# Fitting an antibody to an OmpR/PhoB-type domain

The target is an OmpR/PhoB-type domain-containing protein from Bacillales. Its site combines arginine-rich helices with strands and a tryptophan-bearing loop.

Target sequence: MSALLRRRTPKSTIEVDGLLWDEDRFELTYGKHFIKLTPKEFLMVGHLMKNTNKVFTREQLIQLIWGFDSETEGRTIDSHVRNVREKIRQSGFPINDHFITVWGMGYKWIHEME

Starting antibody Fv: VH: QVQLQESGAEVMKPGASVKISCKATGYTFPIYSDEWVKQRPGHGLEWIGEIFEQIGKFYYNEKFKGKATFTADTSSNTAYMQLSSLTSEDSAVYYCARHQDGYIYWGQGTTLTVSS VL: DIELTQSPATLSVTPGDSVSLSCRASQSYNDEYHWYQQKSHESPRLLIKYMYSLTSGIPSRFSGSGSGTDFTLSINSVETEDFGMYFCQQRDFDSFTFGGGTKLEIK

Backbone model:
Amino acid sequence: MSALLRRRTPKSTIEVDGLLWDEDRFELTYGKHFIKLTPKEFLMVGHLMKNTNKVFTREQLIQLIWGFDSETEGRTIDSHVRNVREKIRQSGFPINDHFITVWGMGYKWIHEME
Amino acid sequence: QVQLQESGAEVMKPGASVKISCKATGYTFPIYSDEWVKQRPGHGLEWIGEIFEQIGKFYYNEKFKGKATFTADTSSNTAYMQLSSLTSEDSAVYYCARHQDGYIYWGQGTTLTVSS
Amino acid sequence: DIELTQSPATLSVTPGDSVSLSCRASQSYNDEYHWYQQKSHESPRLLIKYMYSLTSGIPSRFSGSGSGTDFTLSINSVETEDFGMYFCQQRDFDSFTFGGGTKLEIK
Repeated sequence: MSALLRRRTPKSTIEVDGLLWDEDRFELTYGKHFIKLTPKEFLMVGHLMKNTNKVFTREQLIQLIWGFDSETEGRTIDSHVRNVREKIRQSGFPINDHFITVWGMGYKWIHEME
Repeated sequence: QVQLQESGAEVMKPGASVKISCKATGYTFPIYSDEWVKQRPGHGLEWIGEIFEQIGKFYYNEKFKGKATFTADTSSNTAYMQLSSLTSEDSAVYYCARHQDGYIYWGQGTTLTVSS
Repeated sequence: DIELTQSPATLSVTPGDSVSLSCRASQSYNDEYHWYQQKSHESPRLLIKYMYSLTSGIPSRFSGSGSGTDFTLSINSVETEDFGMYFCQQRDFDSFTFGGGTKLEIK
């Protein structure tokens, strides 16, 4: 009876230039390449890809991924970014044109509007 | 795209101060940084410091603390560097550069000559 | 402070030669290692970002590589327009450092 117009909720996947982030499968892929990230690395990448062109401070990323009272002391967000960039770069995705450092502030995922 | 226009060449006497400007035109991005680089003949590139005006942070190379002072005018999209107590060692080409959205844009350079 | 040592200081080659320019960092904390070209009387030009990635518009004869603290800029078949100065750069959040440079000159 009720003819509800159900808008499809946003899919649990995000794709940017062939890089596919799939939340349901916890998988990041580029073409045929499976990119193995730690769970926290995967969540960080997904958060950045969901919020393109927004700068996230190192503190914001730590709070979002490791929590306010994180027990992940001794690691810096910069070393995690280094590892993520390297893993994605090895797939052939041009990560260094997307996952950039905004010096003095933090990190940003840029999406070309062209 | 952004274009950076530096102020013109300067000839100064020892002990004076000079203020070099770097005006950005073209697409304005809300988040960027401006940096300053010194190059003397026969020397490499030497980082002076960087300005993050939007967050009020200025970073100086320790070697240039007390020599260089950064200011900026967001309304005119212009960064400034003042060099104080000039000596012949300050004779150089000074570049500004802007980091914006993964790109770097360079000014044309400002030649400073300090002569007695 | 990170110290960057570039070698050789001068590299004399004939167009068509393939060359490698070296940069060694005293420490390695991040992936913020970049390469710049500077031709006579010109502003520096970013060639390679994040150790490996060609900047848009840079010819594919340029490539970057490295691991740990050792970084290399390679030019496959040098062209006459490639002569000039090459600098490596390391960036940190609150500072950065240039290497001393390598002059690429015609033999």

All structures here are computed, and each change in binding is a model's judgement of the interface rather than a measurement. H: and L: mark the antibody's heavy and light chains, and unprefixed residues are the target's. Numbering runs sequentially along each chain. Every mutant is built from, and compared with, the best design so far.

## The heavy-chain rim and CDR-L2

Problem: In which direction does H:P30->D + H:Y103->K + L:D94->N push predicted binding?

Solution: Upward, and the mutations are kept. H:Y103 only grazes E112, and none of the replacements holds a lasting contact. The benefit may be indirect: H:F52 now meets V102 and M105, and H:Y59 hydrogen-bonds to the G104 backbone.

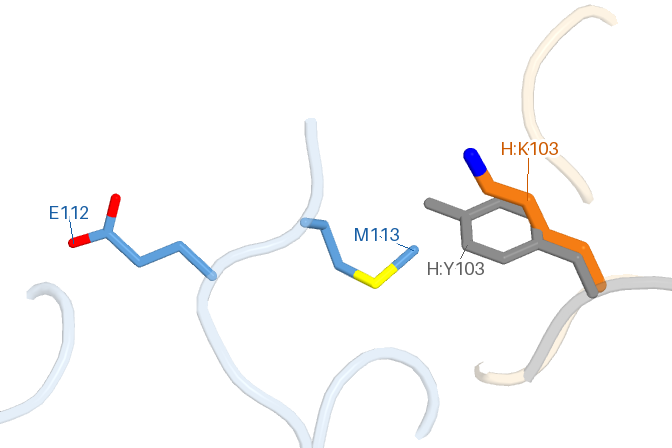
H:Y103->K near E112 and M113, with the old side chain gray, the new one orange and target residues blue. Dashes in these pictures mark polar contacts in a single prediction; the description keeps to bonds found in a majority of the models.

Problem: Does modelled binding survive H:Y59->F + L:Y50->W + L:F96->L intact?

Solution: No, it weakens sharply, leaving no reliable pose. Beforehand, H:Y59 bonds to G104, L:F96 rests on W103, and L:Y50 lies against R85 and N96 while hydrogen-bonding to the T101 backbone. Tryptophan, bulkier and lacking the hydroxyl, may fit that slot poorly.

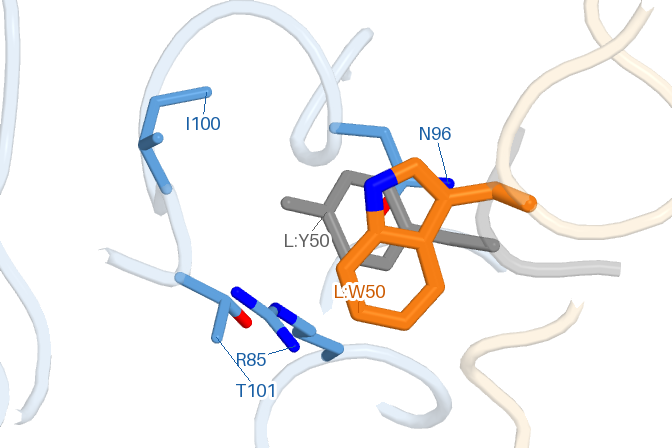
L:Y50->W beside R85, N96 and T101.

Problem: If we introduce H:Y59->L + L:S53->H, should we expect improvement?

Solution: No, expect a steep decline, with the antibody's placement uncertain. Leucine cannot reproduce the tyrosine's hydrogen bond to G104, and histidine may be too large where L:S53 bonds to N96.

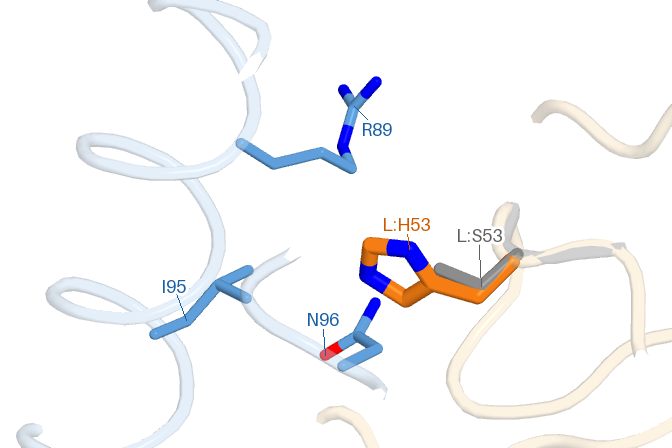
L:S53->H near R89 and N96, overlaid on the earlier pose.

Problem: True or false: L:Y29->L + L:Y50->L + L:M51->R boosts predicted affinity?

Solution: False; it falls steeply, and no dependable pose emerges. The mutations remove the ring resting on R75 and the tyrosine that bonds to T101. They also put a positive charge near R82, where repulsion is plausible.

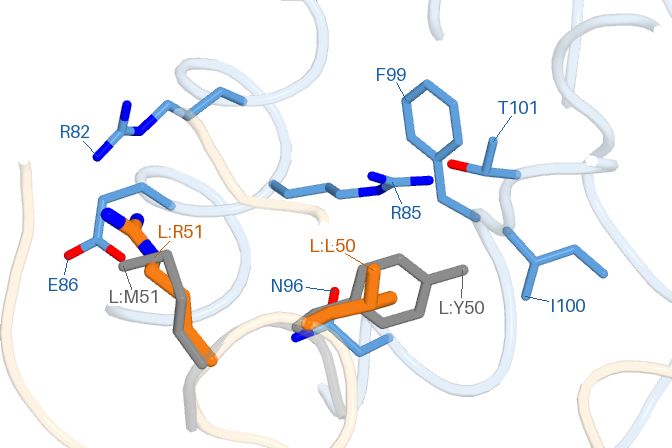
L:Y50->L + L:M51->R near R82, R85, N96 and T101, overlaid on the earlier pose.

## Around K108 and the W103 loop

Problem: Which way does H:I31->D + H:D101->N move computed binding?

Solution: Upward, and both are carried forward. H:D31 trades the isoleucine's contact with M105 for V55, V102 and a salt bridge to K108. H:N101 hydrogen-bonds to that lysine in place of the old salt bridge. K108 may prefer this arrangement of acid and amide, though neither mutation is tested alone.

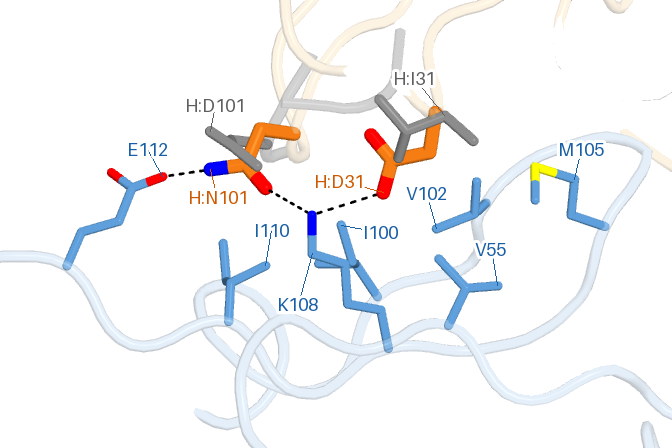
H:I31->D + H:D101->N around V55, V102 and K108.

Problem: Does predicted binding withstand L:N30->T + L:D92->L + L:F93->G?

Solution: No, it weakens. L:T30 skims R82 as the asparagine does, but the salt bridge from L:D92 to R75 disappears. So does the broad packing of L:F93 against R58, T101, W103, G104, G106 and Y107, which glycine has no side chain to replace. Either loss could matter.

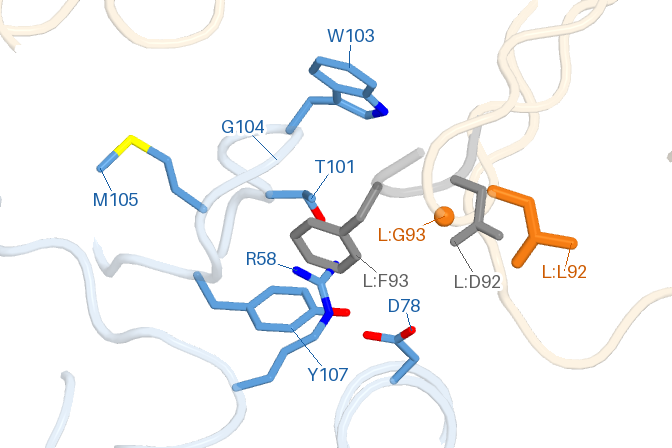
L:D92->L + L:F93->G near R58, D78 and W103.

Problem: Should we expect a better binder from H:K57->I + L:N30->T?

Solution: No, expect a much poorer one. The antibody docks differently: H:I57 meets N51 and F56, whereas the lysine has no regular partner, and position L:30 moves from R82 to F26. The added hydrophobic surface may encourage this other pose.

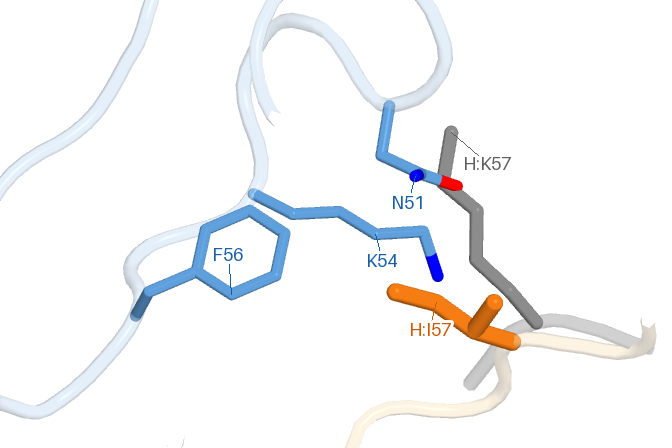
H:K57->I near N51 and F56, with the old binder overlaid on the new pose.

Problem: True or false: L:M51->I raises modelled affinity?

Solution: True, it goes up, and the mutation stays. Neither residue consistently touches the target, although L:F93 gains contact with M105. The contacts leave the cause unclear; a branched side chain may steady CDR-L2.

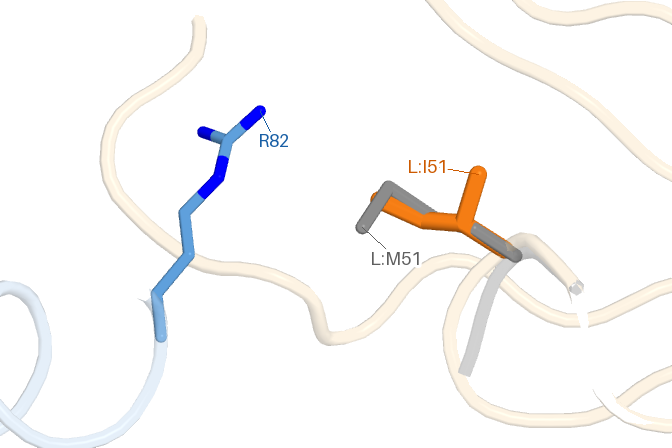
L:M51->I near R82.

Problem: In which direction does L:D92->L alone push predicted binding?

Solution: Downward, despite removing a negative charge near D78. Leucine merely brushes W103, and L:F93 loses M105. Aspartate may help shape CDR-L3 or suit the nearby arginines, but the contacts do not settle this.

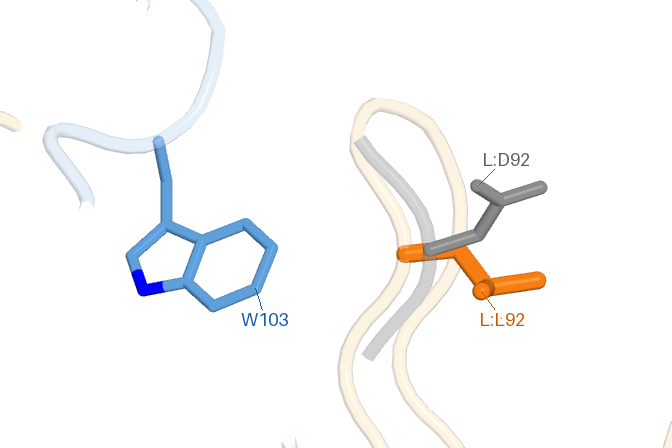
L:D92->L beside W103.

Problem: Does computed binding come through H:H99->N + L:Y29->V + L:F93->G intact?

Solution: No, it weakens greatly. H:N99 still meets W103, but L:V29 gives up R75, and L:G93 loses both the ring's packing and a backbone hydrogen bond to G104. As in the earlier glycine mutant, the missing ring is a likely contributor.

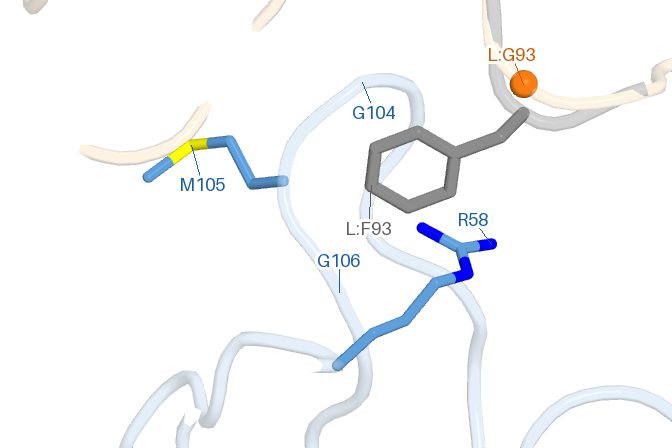
L:F93->G beside R58, G104, M105 and G106.

## CDR-H2 and the helical face

Problem: If we introduce H:E53->P, should we expect improvement?

Solution: No, expect no meaningful change, and the mutation is not kept. Neither residue engages the target, and the loop appears to tolerate proline's rigidity.

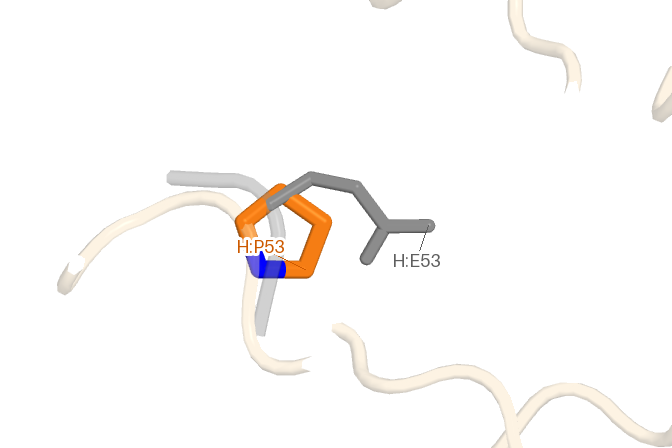
H:E53->P, with no target residue close enough to draw.

Problem: True or false: H:Y59->E + L:H34->F + L:Y52->H lifts predicted affinity?

Solution: True, it rises, and all are retained. H:E59 and L:F34 shed faint contacts with G104 and W103, respectively. L:H52 keeps the tyrosine's packing against R89 and adds a hydrogen bond, which its ring nitrogen can accept. That bond is a plausible but unisolated source of the gain.

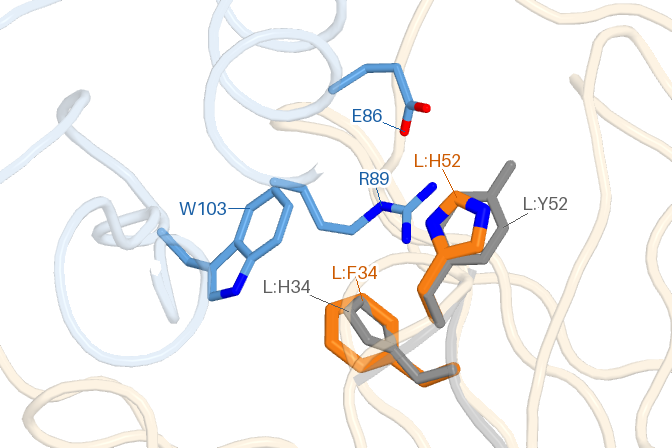
L:H34->F + L:Y52->H near E86, R89 and W103.

Problem: Where does H:G102->Y + L:S28->Q + L:D31->I send modelled binding?

Solution: Far downward, without a trustworthy pose. L:S28 only grazes R82, but L:D31 forms a salt bridge to R85 that isoleucine cannot make. Tyrosine may also crowd I100 and I110, which the glycine already brushes.

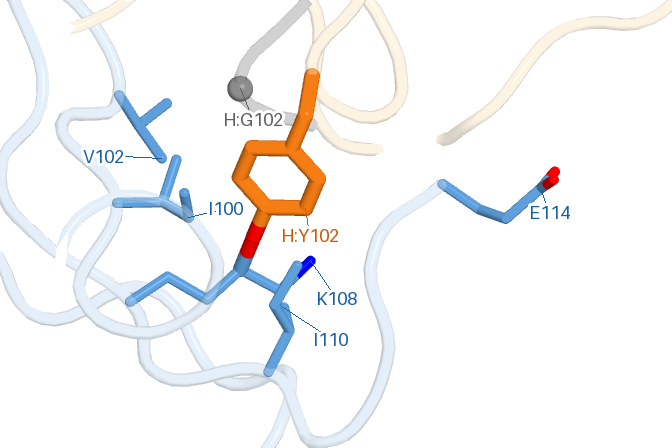
H:G102->Y among I100, V102, K108 and I110.

Problem: Does predicted binding survive L:E32->I + L:D92->E + L:F93->N?

Solution: No, it drops heavily, and the docking is uncertain. L:D92 has little contact to lose here. L:E32, however, pairs with R85 and hydrogen-bonds to T101, roles closed to isoleucine, and asparagine probably cannot cover the surface under L:F93.

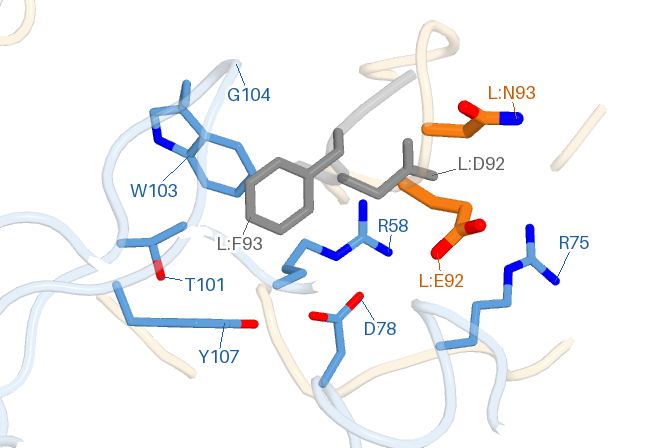
L:D92->E + L:F93->N near R58, D78 and W103, overlaid on the earlier pose.

Problem: Should we expect L:Y29->V + L:H52->Y + L:F96->L to improve the binder?

Solution: No, expect a large decline. L:V29 loses R75 and a backbone hydrogen bond to S79, L:Y52 touches R89 without bonding, and L:L96 leaves W103. New W103 contacts from L:E32 and L:F34 apparently cannot compensate.

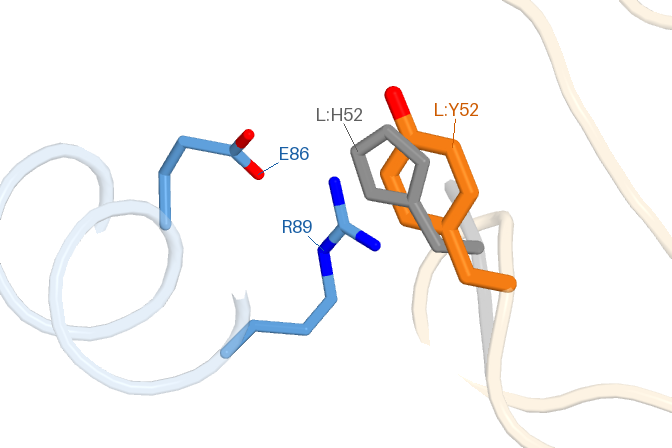
L:H52->Y beside E86 and R89.

Problem: True or false: H:S33->L + L:S28->M + L:D31->E increases computed affinity?

Solution: False; it falls a long way. Both serines have only marginal contacts. L:E31 stays against R82 but loses the R85 salt bridge, suggesting that length matters as well as charge. Hydrogen bonds to S79 and R89 also vanish elsewhere.

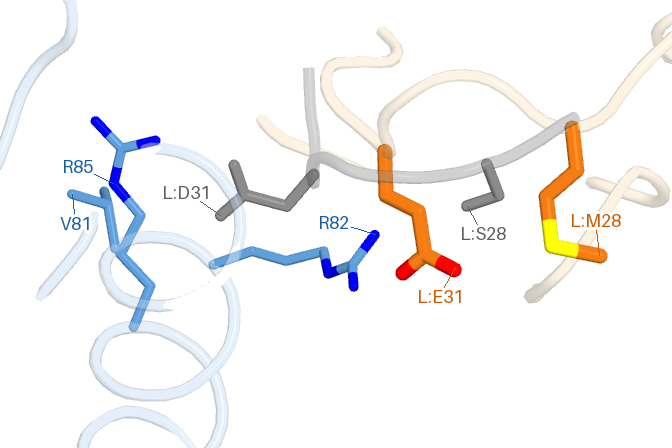
L:S28->M + L:D31->E near V81, R82 and R85.

Problem: Which way does H:I55->L + H:G102->A + L:Y50->D shift predicted binding?

Solution: Sharply downward. H:L55 keeps M105 and adds G104, while H:A102 settles against I100. The shorter L:D50 bonds to N96 but loses R85 and the T101 backbone. Losing tyrosine's reach seems the likeliest cause.

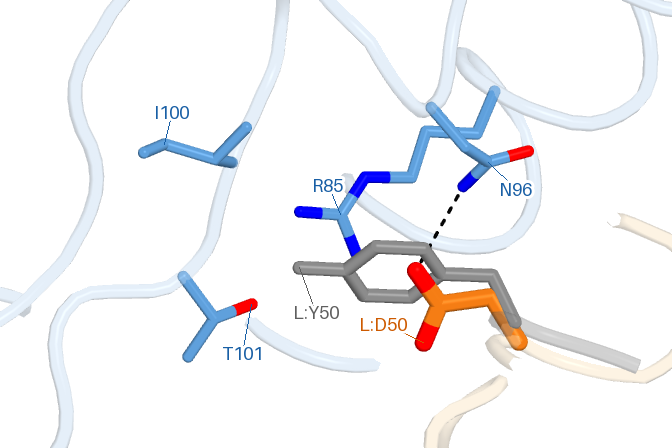
L:Y50->D beside R85, N96 and T101.

## The whole interface

The best design overall carries H:P30->D + H:I31->D + H:Y59->E + H:D101->N + H:Y103->K + L:H34->F + L:M51->I + L:Y52->H + L:D94->N. Its interface is confidently modelled, and its predicted binding is far better than the starting design's.

Final sequence: VH: QVQLQESGAEVMKPGASVKISCKATGYTFDDYSDEWVKQRPGHGLEWIGEIFEQIGKFEYNEKFKGKATFTADTSSNTAYMQLSSLTSEDSAVYYCARHQNGKIYWGQGTTLTVSS VL: DIELTQSPATLSVTPGDSVSLSCRASQSYNDEYFWYQQKSHESPRLLIKYIHSLTSGIPSRFSGSGSGTDFTLSINSVETEDFGMYFCQQRDFNSFTFGGGTKLEIK

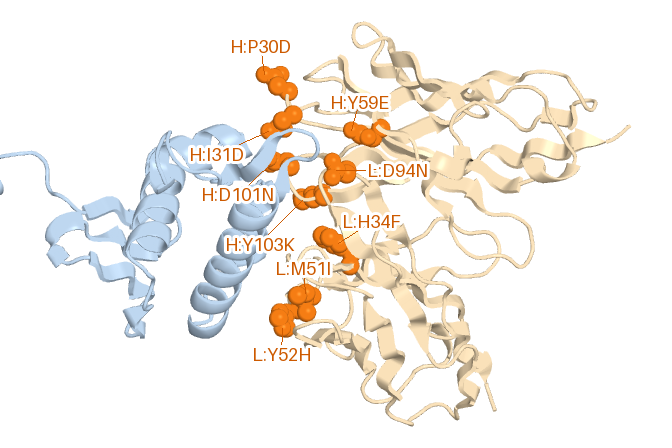
The final complex, with the target pale blue, the antibody pale orange and side chains that differ from the start as orange spheres.

The predictions favor acids facing the target's basic residues: L:D31 and L:E32 at R85, and H:D31, accompanied by the amide of H:N101, at K108. In and beside CDR-L2, they favor tyrosine at L:50 reaching the T101 backbone, histidine at L:52 bonding to R89, a small hydroxyl at L:53 for N96, and L:K49 opposite D97. They also favor aromatic rings at H:F52, L:F93 and L:F96 around W103, and at L:Y29 against R75.

Single mutations support isoleucine over methionine at L:51 and aspartate over leucine at L:92; the other preferences are inferred from contacts and combined mutations. On that evidence, the predictions argue against replacing L:Y50, shrinking the light-chain rings that meet W103 and R75, neutralizing the acids at R85, or lengthening L:D31.